Designing a minibinder for a DUF1934 domain-containing protein

Our target is a DUF1934 domain-containing protein: MSGNKNIITVSEDFINKSLRKKILSSPAGEYISDYKVMFSGGYIYLELALQVKTLGSIAAKYRLEIVDLVFRPGDHRLIVDYTEDVSSTGSLVQSLILKAAGLKGGTFLQTVVGMANPPGIRADSKSCSVDLEQLINFDSEFFSMLILEYLDCRDGMLQMTYQLTL

Our starting minibinder is: DLERFPEAFQSIFEFIQRSFDDDDDDEPPLPPEFIRLIEDALKPFTDPAERARAKYVLMEFYTMFYPDFAEKNPDYAEKLKADYRAAKAA

In silico complex, binder last:
Amino acid sequence: MSGNKNIITVSEDFINKSLRKKILSSPAGEYISDYKVMFSGGYIYLELALQVKTLGSIAAKYRLEIVDLVFRPGDHRLIVDYTEDVSSTGSLVQSLILKAAGLKGGTFLQTVVGMANPPGIRADSKSCSVDLEQLINFDSEFFSMLILEYLDCRDGMLQMTYQLTL
Amino acid sequence: DLERFPEAFQSIFEFIQRSFDDDDDDEPPLPPEFIRLIEDALKPFTDPAERARAKYVLMEFYTMFYPDFAEKNPDYAEKLKADYRAAKAA
């Protein structure tokens, strides 16, 4: 990659360690007590420890594949395909509730998104779309100049091309 | 010269990735290596307005990781904003 212009590489260690406090202290931290990201084989592996009030602790594992990233001034969107493996660390009742949600041919993520209707997030049983404009404030000179394109996700690294025009 | 701006950003992001620890409540002042990276990035910008704008954008990015920067470096932050406003007015 030396000599190739305009490639950003983001390590999983930067996300898991350096940004950990910032991520867990964000609004997402109300629902996420722990997380781990891995970049491997073209996939993002995401492990979440969730705290759901009536259901207790839930361990959720996701394998994500980036289908589309649009990241330019005025338009910031992400579409991923996903699979999930969700379990409760709580009682048998909690496990039964999770099984009942899955028996309808859906996913835990689809069910939670449909119930909570979070701004900018939509999910079906196979894919999740995120309108980042609803979640992040992009009103800055820096973001007005930044365009990103997804390249690859492997060997502990996420790679993107970037354009940054003053 | 605008052609060197992406290279400067890449160097700064690489510096942030290896040095940033958001677990540290005692954020350092501008580290000497970062000061050198900024100064090197700005050397090709001979037009004061372009230089001021370039510097402001790089420091905006830095501040996303160090949000208390302006509070801890008030004279630097005030000059940065003043130079940027002057550059936009020109």

Nothing here rests on measurement; every structure and every effect is predicted.

We begin with binder edits D22K and F61N, and scoring them suggests much poorer binding than the starting design, our running best. D22, in the first helix, hydrogen-bonds to the backbone of target S18, K21 and K22, while F61, in the third, rests on target F142. The variant cannot be placed reliably. Lysine may be unwelcome among lysines, and asparagine is a poor substitute for a hydrophobic ring.

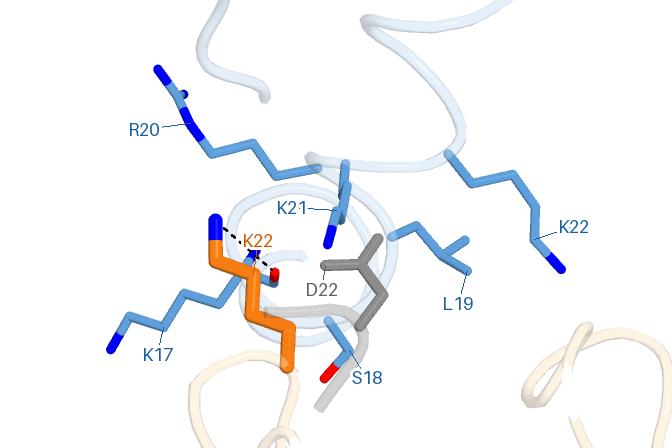
D22K near target S18, K21 and K22, with the old side chain gray, the new one orange and target residues blue. Here and below, any dashes link polar atoms that lie close in one sampled model; the text follows the consensus of the predictions, so the two can differ.

Applied to the running best, R53F with P67H is predicted to disfavor binding strongly. R53, in the third helix, forms a salt bridge with target E141, which phenylalanine cannot do. The loop residue P67 only grazes target K22, but may stiffen the binder. With no dependable pose, we cannot tell which matters.

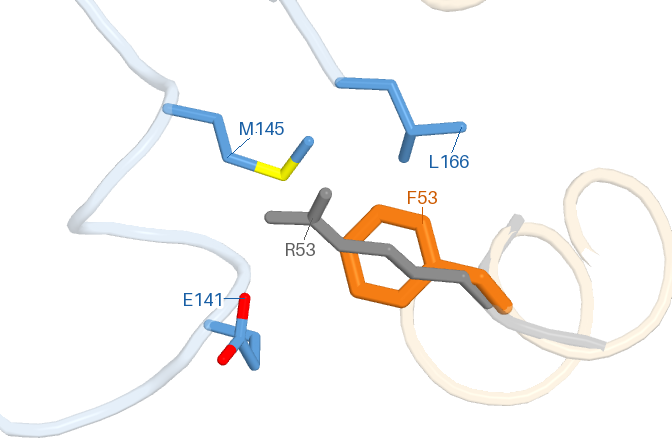
R53F, overlaid on the earlier pose, with target E141, M145 and L166.

The predicted effect of I16V and E60R on binding, judged against the running best, is a reduction. Valine keeps the first helix's contact with target F14. In the third helix, E60 hydrogen-bonds to the backbone of target E141 and F142, whereas arginine merely brushes S140. Backbone NH groups need an acceptor, which probably explains glutamate's fit.

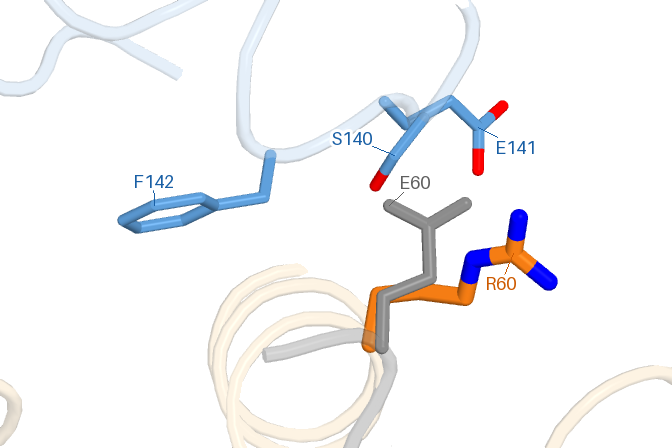
E60R beside target S140, E141 and F142.

Scoring Q17L with E60L suggests far poorer binding. Q17, in the first helix, hydrogen-bonds to the backbone of target T9 and S11. Both leucines find surfaces to lie against, but neither side chain can hydrogen-bond, and the binder shifts. Hydrophobic contact seems a poor trade here.

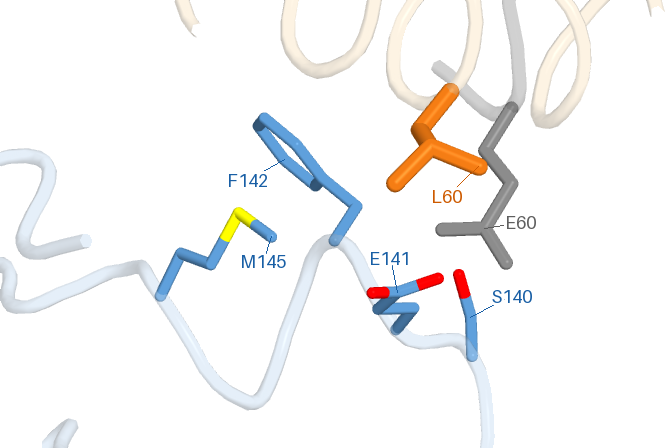
E60L among target S140, E141, F142 and M145.

Applied to the running best, D22Y with M64Y disfavors binding in the prediction. Y22 leans on target K21 and K22 without aspartate's hydrogen bonds. M64, in the third helix, nestles against target F142 and F143, while tyrosine leaves both and just skims K22. The rigid ring may fit less easily than methionine.

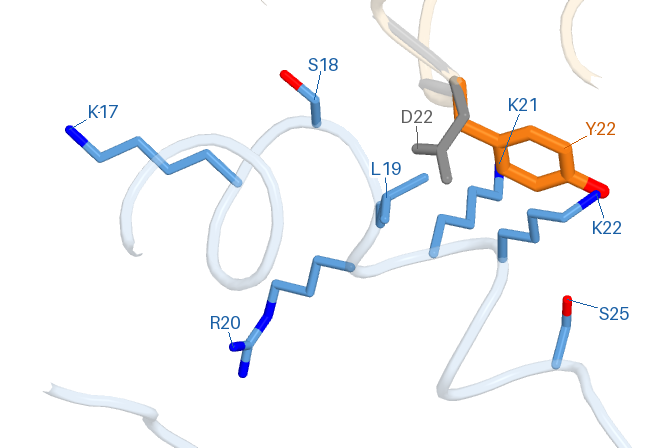
D22Y alongside target S18, K21 and K22.

The computed effect of F9S and E60R on binding is a large reduction. F9, in the first helix, sits among target I8, F142, Y162 and L164, a hydrophobic pocket that serine is presumably too small and polar to fill. E60 also loses its carboxylate, and no credible pose emerges.

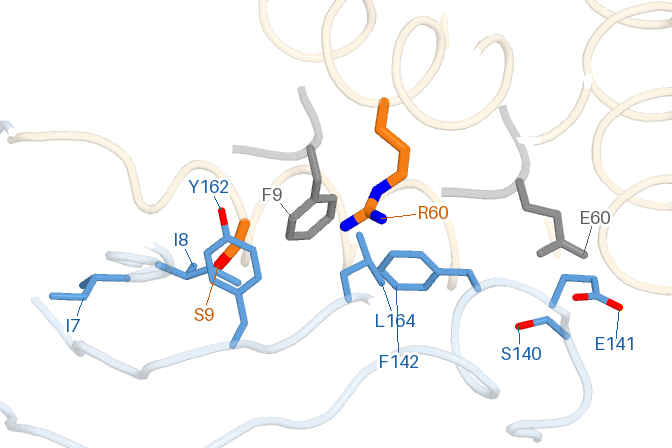
F9S and E60R, overlaid on the earlier pose, with target I8, E141, F142, Y162 and L164.

Scoring F20Y with F65E suggests much weaker binding. In the first helix, Y20 keeps phenylalanine's contacts with target F14 and S18 but loses L19. E65, in the third, gives up target F14 and L19 for a salt bridge with K22. That charge pair probably cannot repay the lost hydrophobic cover.

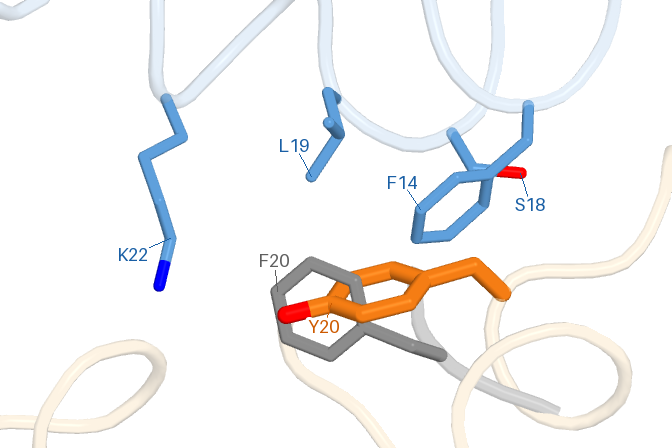
F20Y near target F14, S18 and L19.

Applied to the running best, F9M with M64I is expected to disfavor binding heavily, although both remain hydrophobic. M9 no longer reaches target I8. I64 still meets target F142 and F143, but the backbone hydrogen bond to K22 goes and the binder moves. Shape appears to matter too.

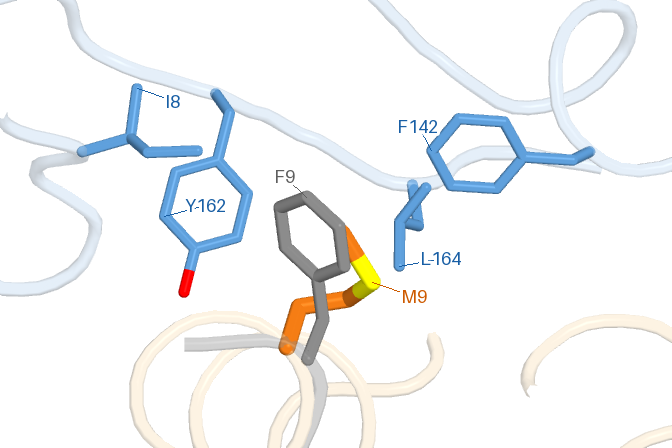
F9M among target I8, F142, Y162 and L164.

The modelled effect of I16Y and F20D on binding is a steep reduction. Both original residues cover target F14, and the variant has no trustworthy pose. Tyrosine may crowd the spot, while aspartate brings charge to a hydrophobic surface.

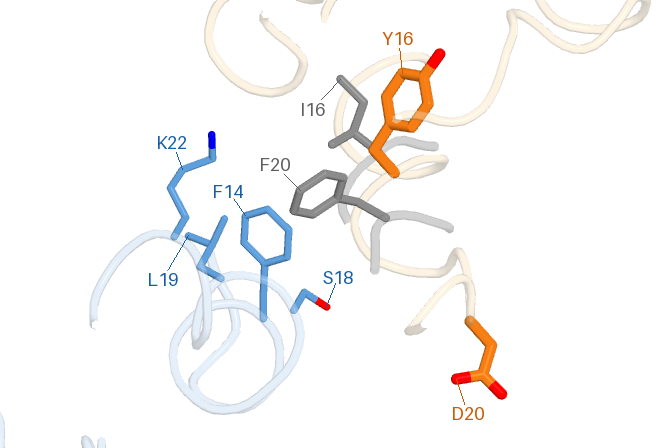
I16Y and F20D, overlaid on the earlier pose, near target F14, S18 and L19.

Scoring Q10K with D21E, both in the first helix, suggests better binding. K10 preserves glutamine's hydrogen bond to the backbone of target I7. D21 hardly reaches target S18, but the longer glutamate hydrogen-bonds to S11 and, through backbone, to K17. That reach may outweigh the like charge of nearby target D13, though neither edit is tested alone. We carry both into the new running best.

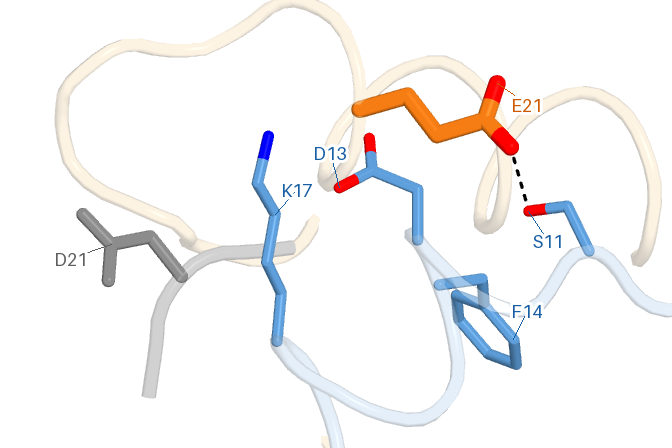
D21E near target S11, D13 and K17, with the old binder overlaid on the new pose.

Applied to this running best, P6S with V57A is predicted to disfavor binding sharply. S6, in the first helix, retains proline's contacts with target Y162, and A57, in the third, still touches target F142 and M145. E21 loses its hydrogen bond to target S11, but the contacts hardly explain so large a drop.

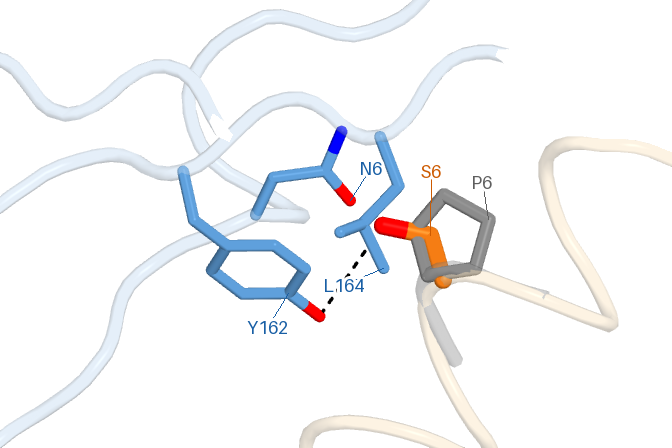
P6S beside target N6, Y162 and L164.

The expected effect of E60G and M64S on binding is a large reduction. Glycine surrenders all of E60's contacts, and serine trades target F142 and F143 for a backbone hydrogen bond to K22. The third helix likely loses much of its grip, and glycine may also loosen the helix itself.

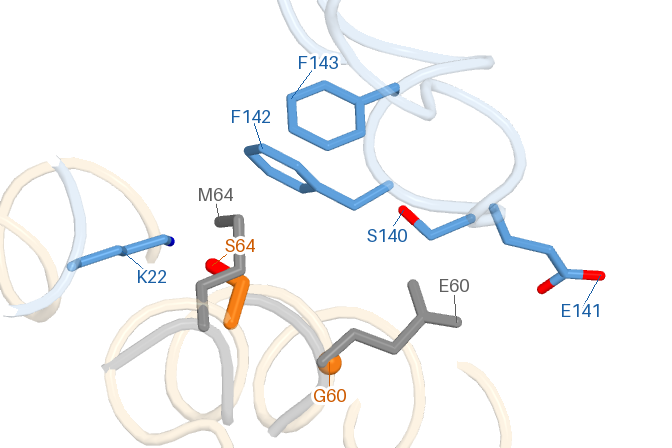
E60G and M64S near target E141, F142, F143 and K22.

Scoring I16V with R53A suggests far weaker binding. In this running best, I16 only grazes target F14, as does valine. R53 lies against target L166, which alanine scarcely reaches. Binder F13 also lets go of target F14, so the damage may spread beyond the edited positions.

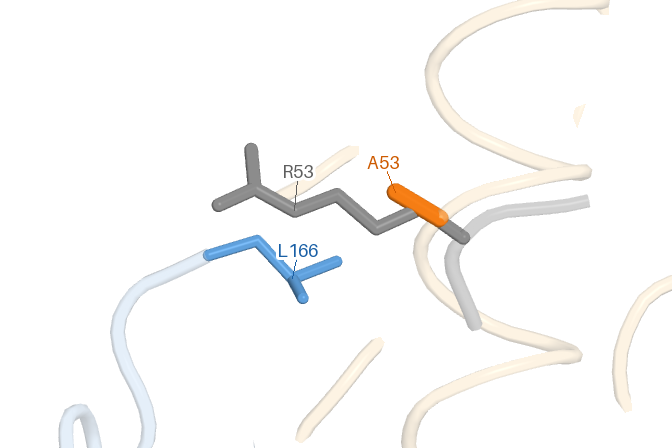
R53A next to target L166.

Applied to the running best, K10M with D26E strongly disfavors predicted binding. Methionine touches target I8 and Y162 but drops the hydrogen bond to I7. D26, in a binder loop, forms a salt bridge with target K17, while glutamate makes no lasting contact. Keeping the charge is apparently not enough.

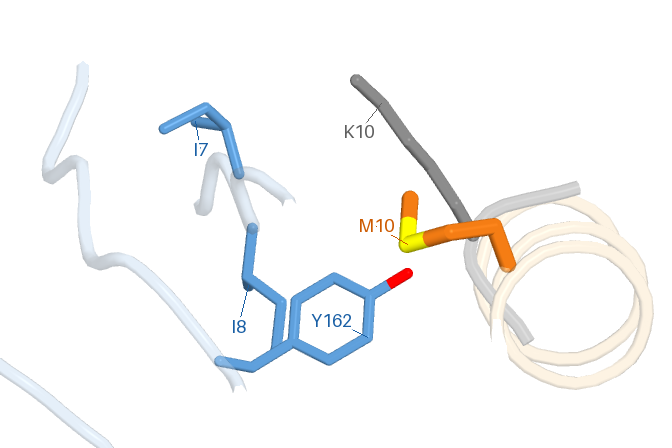
K10M near target I7, I8 and Y162.

The computed effect of F13Q and E21N on binding is a severe reduction. F13, in the first helix, covers target I8, V10 and F14, a surface ill suited to polar glutamine, and asparagine may be too short to reach target S11. The resulting pose is too uncertain to read.

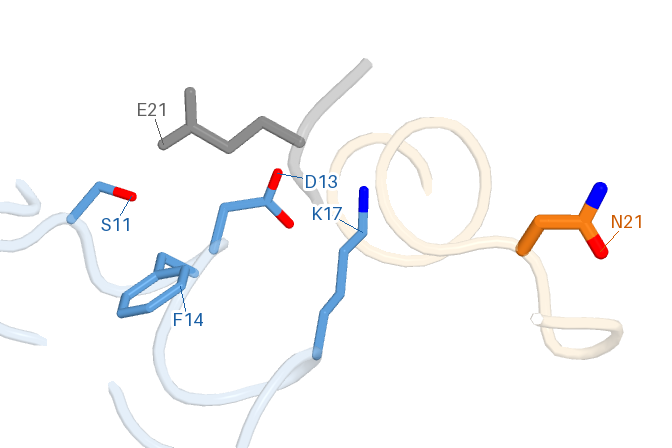
E21N, overlaid on the earlier pose, with target S11, D13 and K17.

Scoring K10L with D26E suggests poorer binding. Leucine only brushes target I7 and Y162, and E26 again misses target K17. Both hydrophobic replacements for K10 lose its hydrogen bond, but both come with D26E, so either position could be responsible.

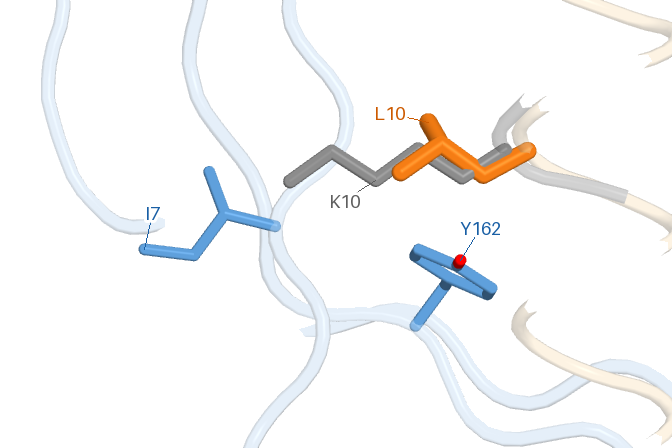
K10L beside target I7 and Y162.

Applied to the running best, F5Y with I16T is predicted to favor binding. Y5, early in the first helix, keeps the contact with target L164 and adds M145. T16 settles against target F14, which isoleucine only grazed, and binder F13 gains target T9. Closer packing at either position may explain the gain, and both edits join the running best.

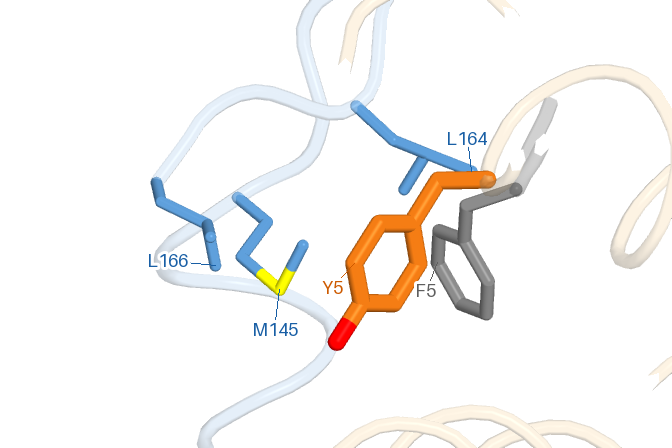
F5Y among target M145, L164 and L166.

The modelled effect of T16I and K43A on binding, against that running best, is a large reduction. Either residue at 16 touches target F14, and position 43, in the second helix, stays clear of the target. Binder F13 loses target T9 and E60 loses target S140, but these small changes leave the drop largely unexplained. Threonine may matter, or K43 may support the fold.

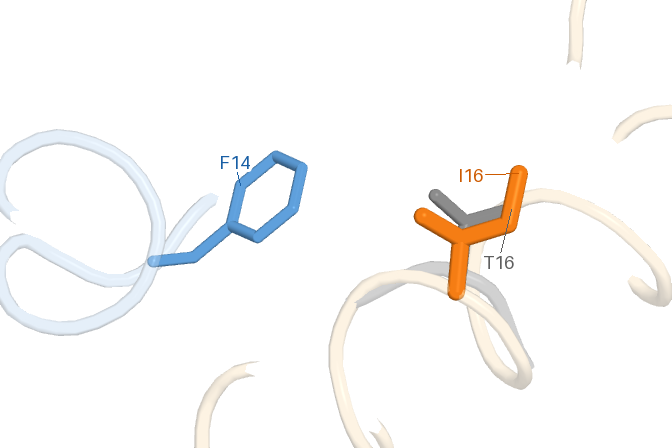
T16I beside target F14.

The overall best carries F5Y, Q10K, I16T and D21E. It is predicted to bind far better than the starting design, with a confidently modelled interface: DLERYPEAFKSIFEFTQRSFEDDDDDEPPLPPEFIRLIEDALKPFTDPAERARAKYVLMEFYTMFYPDFAEKNPDYAEKLKADYRAAKAA

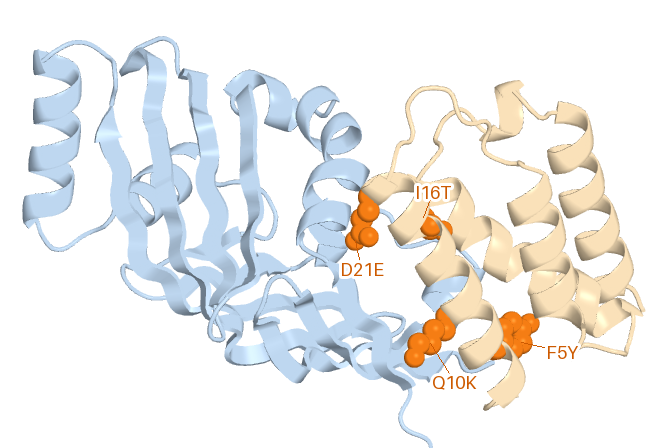
The final complex, with the target pale blue, the binder pale orange and side chains that differ from the start as orange spheres.

So what does this target want? Since the edits come in pairs, our reading of each position is an inference. The predictions favor a hydrophobic core: binder F9 in the pocket of target I8, F142, Y162 and L164, F13 over target I8 and V10, and F20 and F65 around target F14. Binder V57, F61 and M64 cover target F142. At the edges, they favor Y5 by target M145 and L164, P6 on target Y162, and the small T16 on target F14.

They also favor polar side chains that meet the target's backbone: lysine or glutamine at binder position 10 for target I7, Q17 for target T9 and S11, and E60 for target E141 and F142. Binder E21 reaches target S11, while R53 and Y84 engage target E141, and both loop aspartate 26 and aspartate 22 seem worth keeping.

The predictions argue against shrinking or charging the hydrophobic core, against replacing those hydrogen-bonding residues with hydrophobic ones, and against assuming that a chemically similar side chain will fit the same space.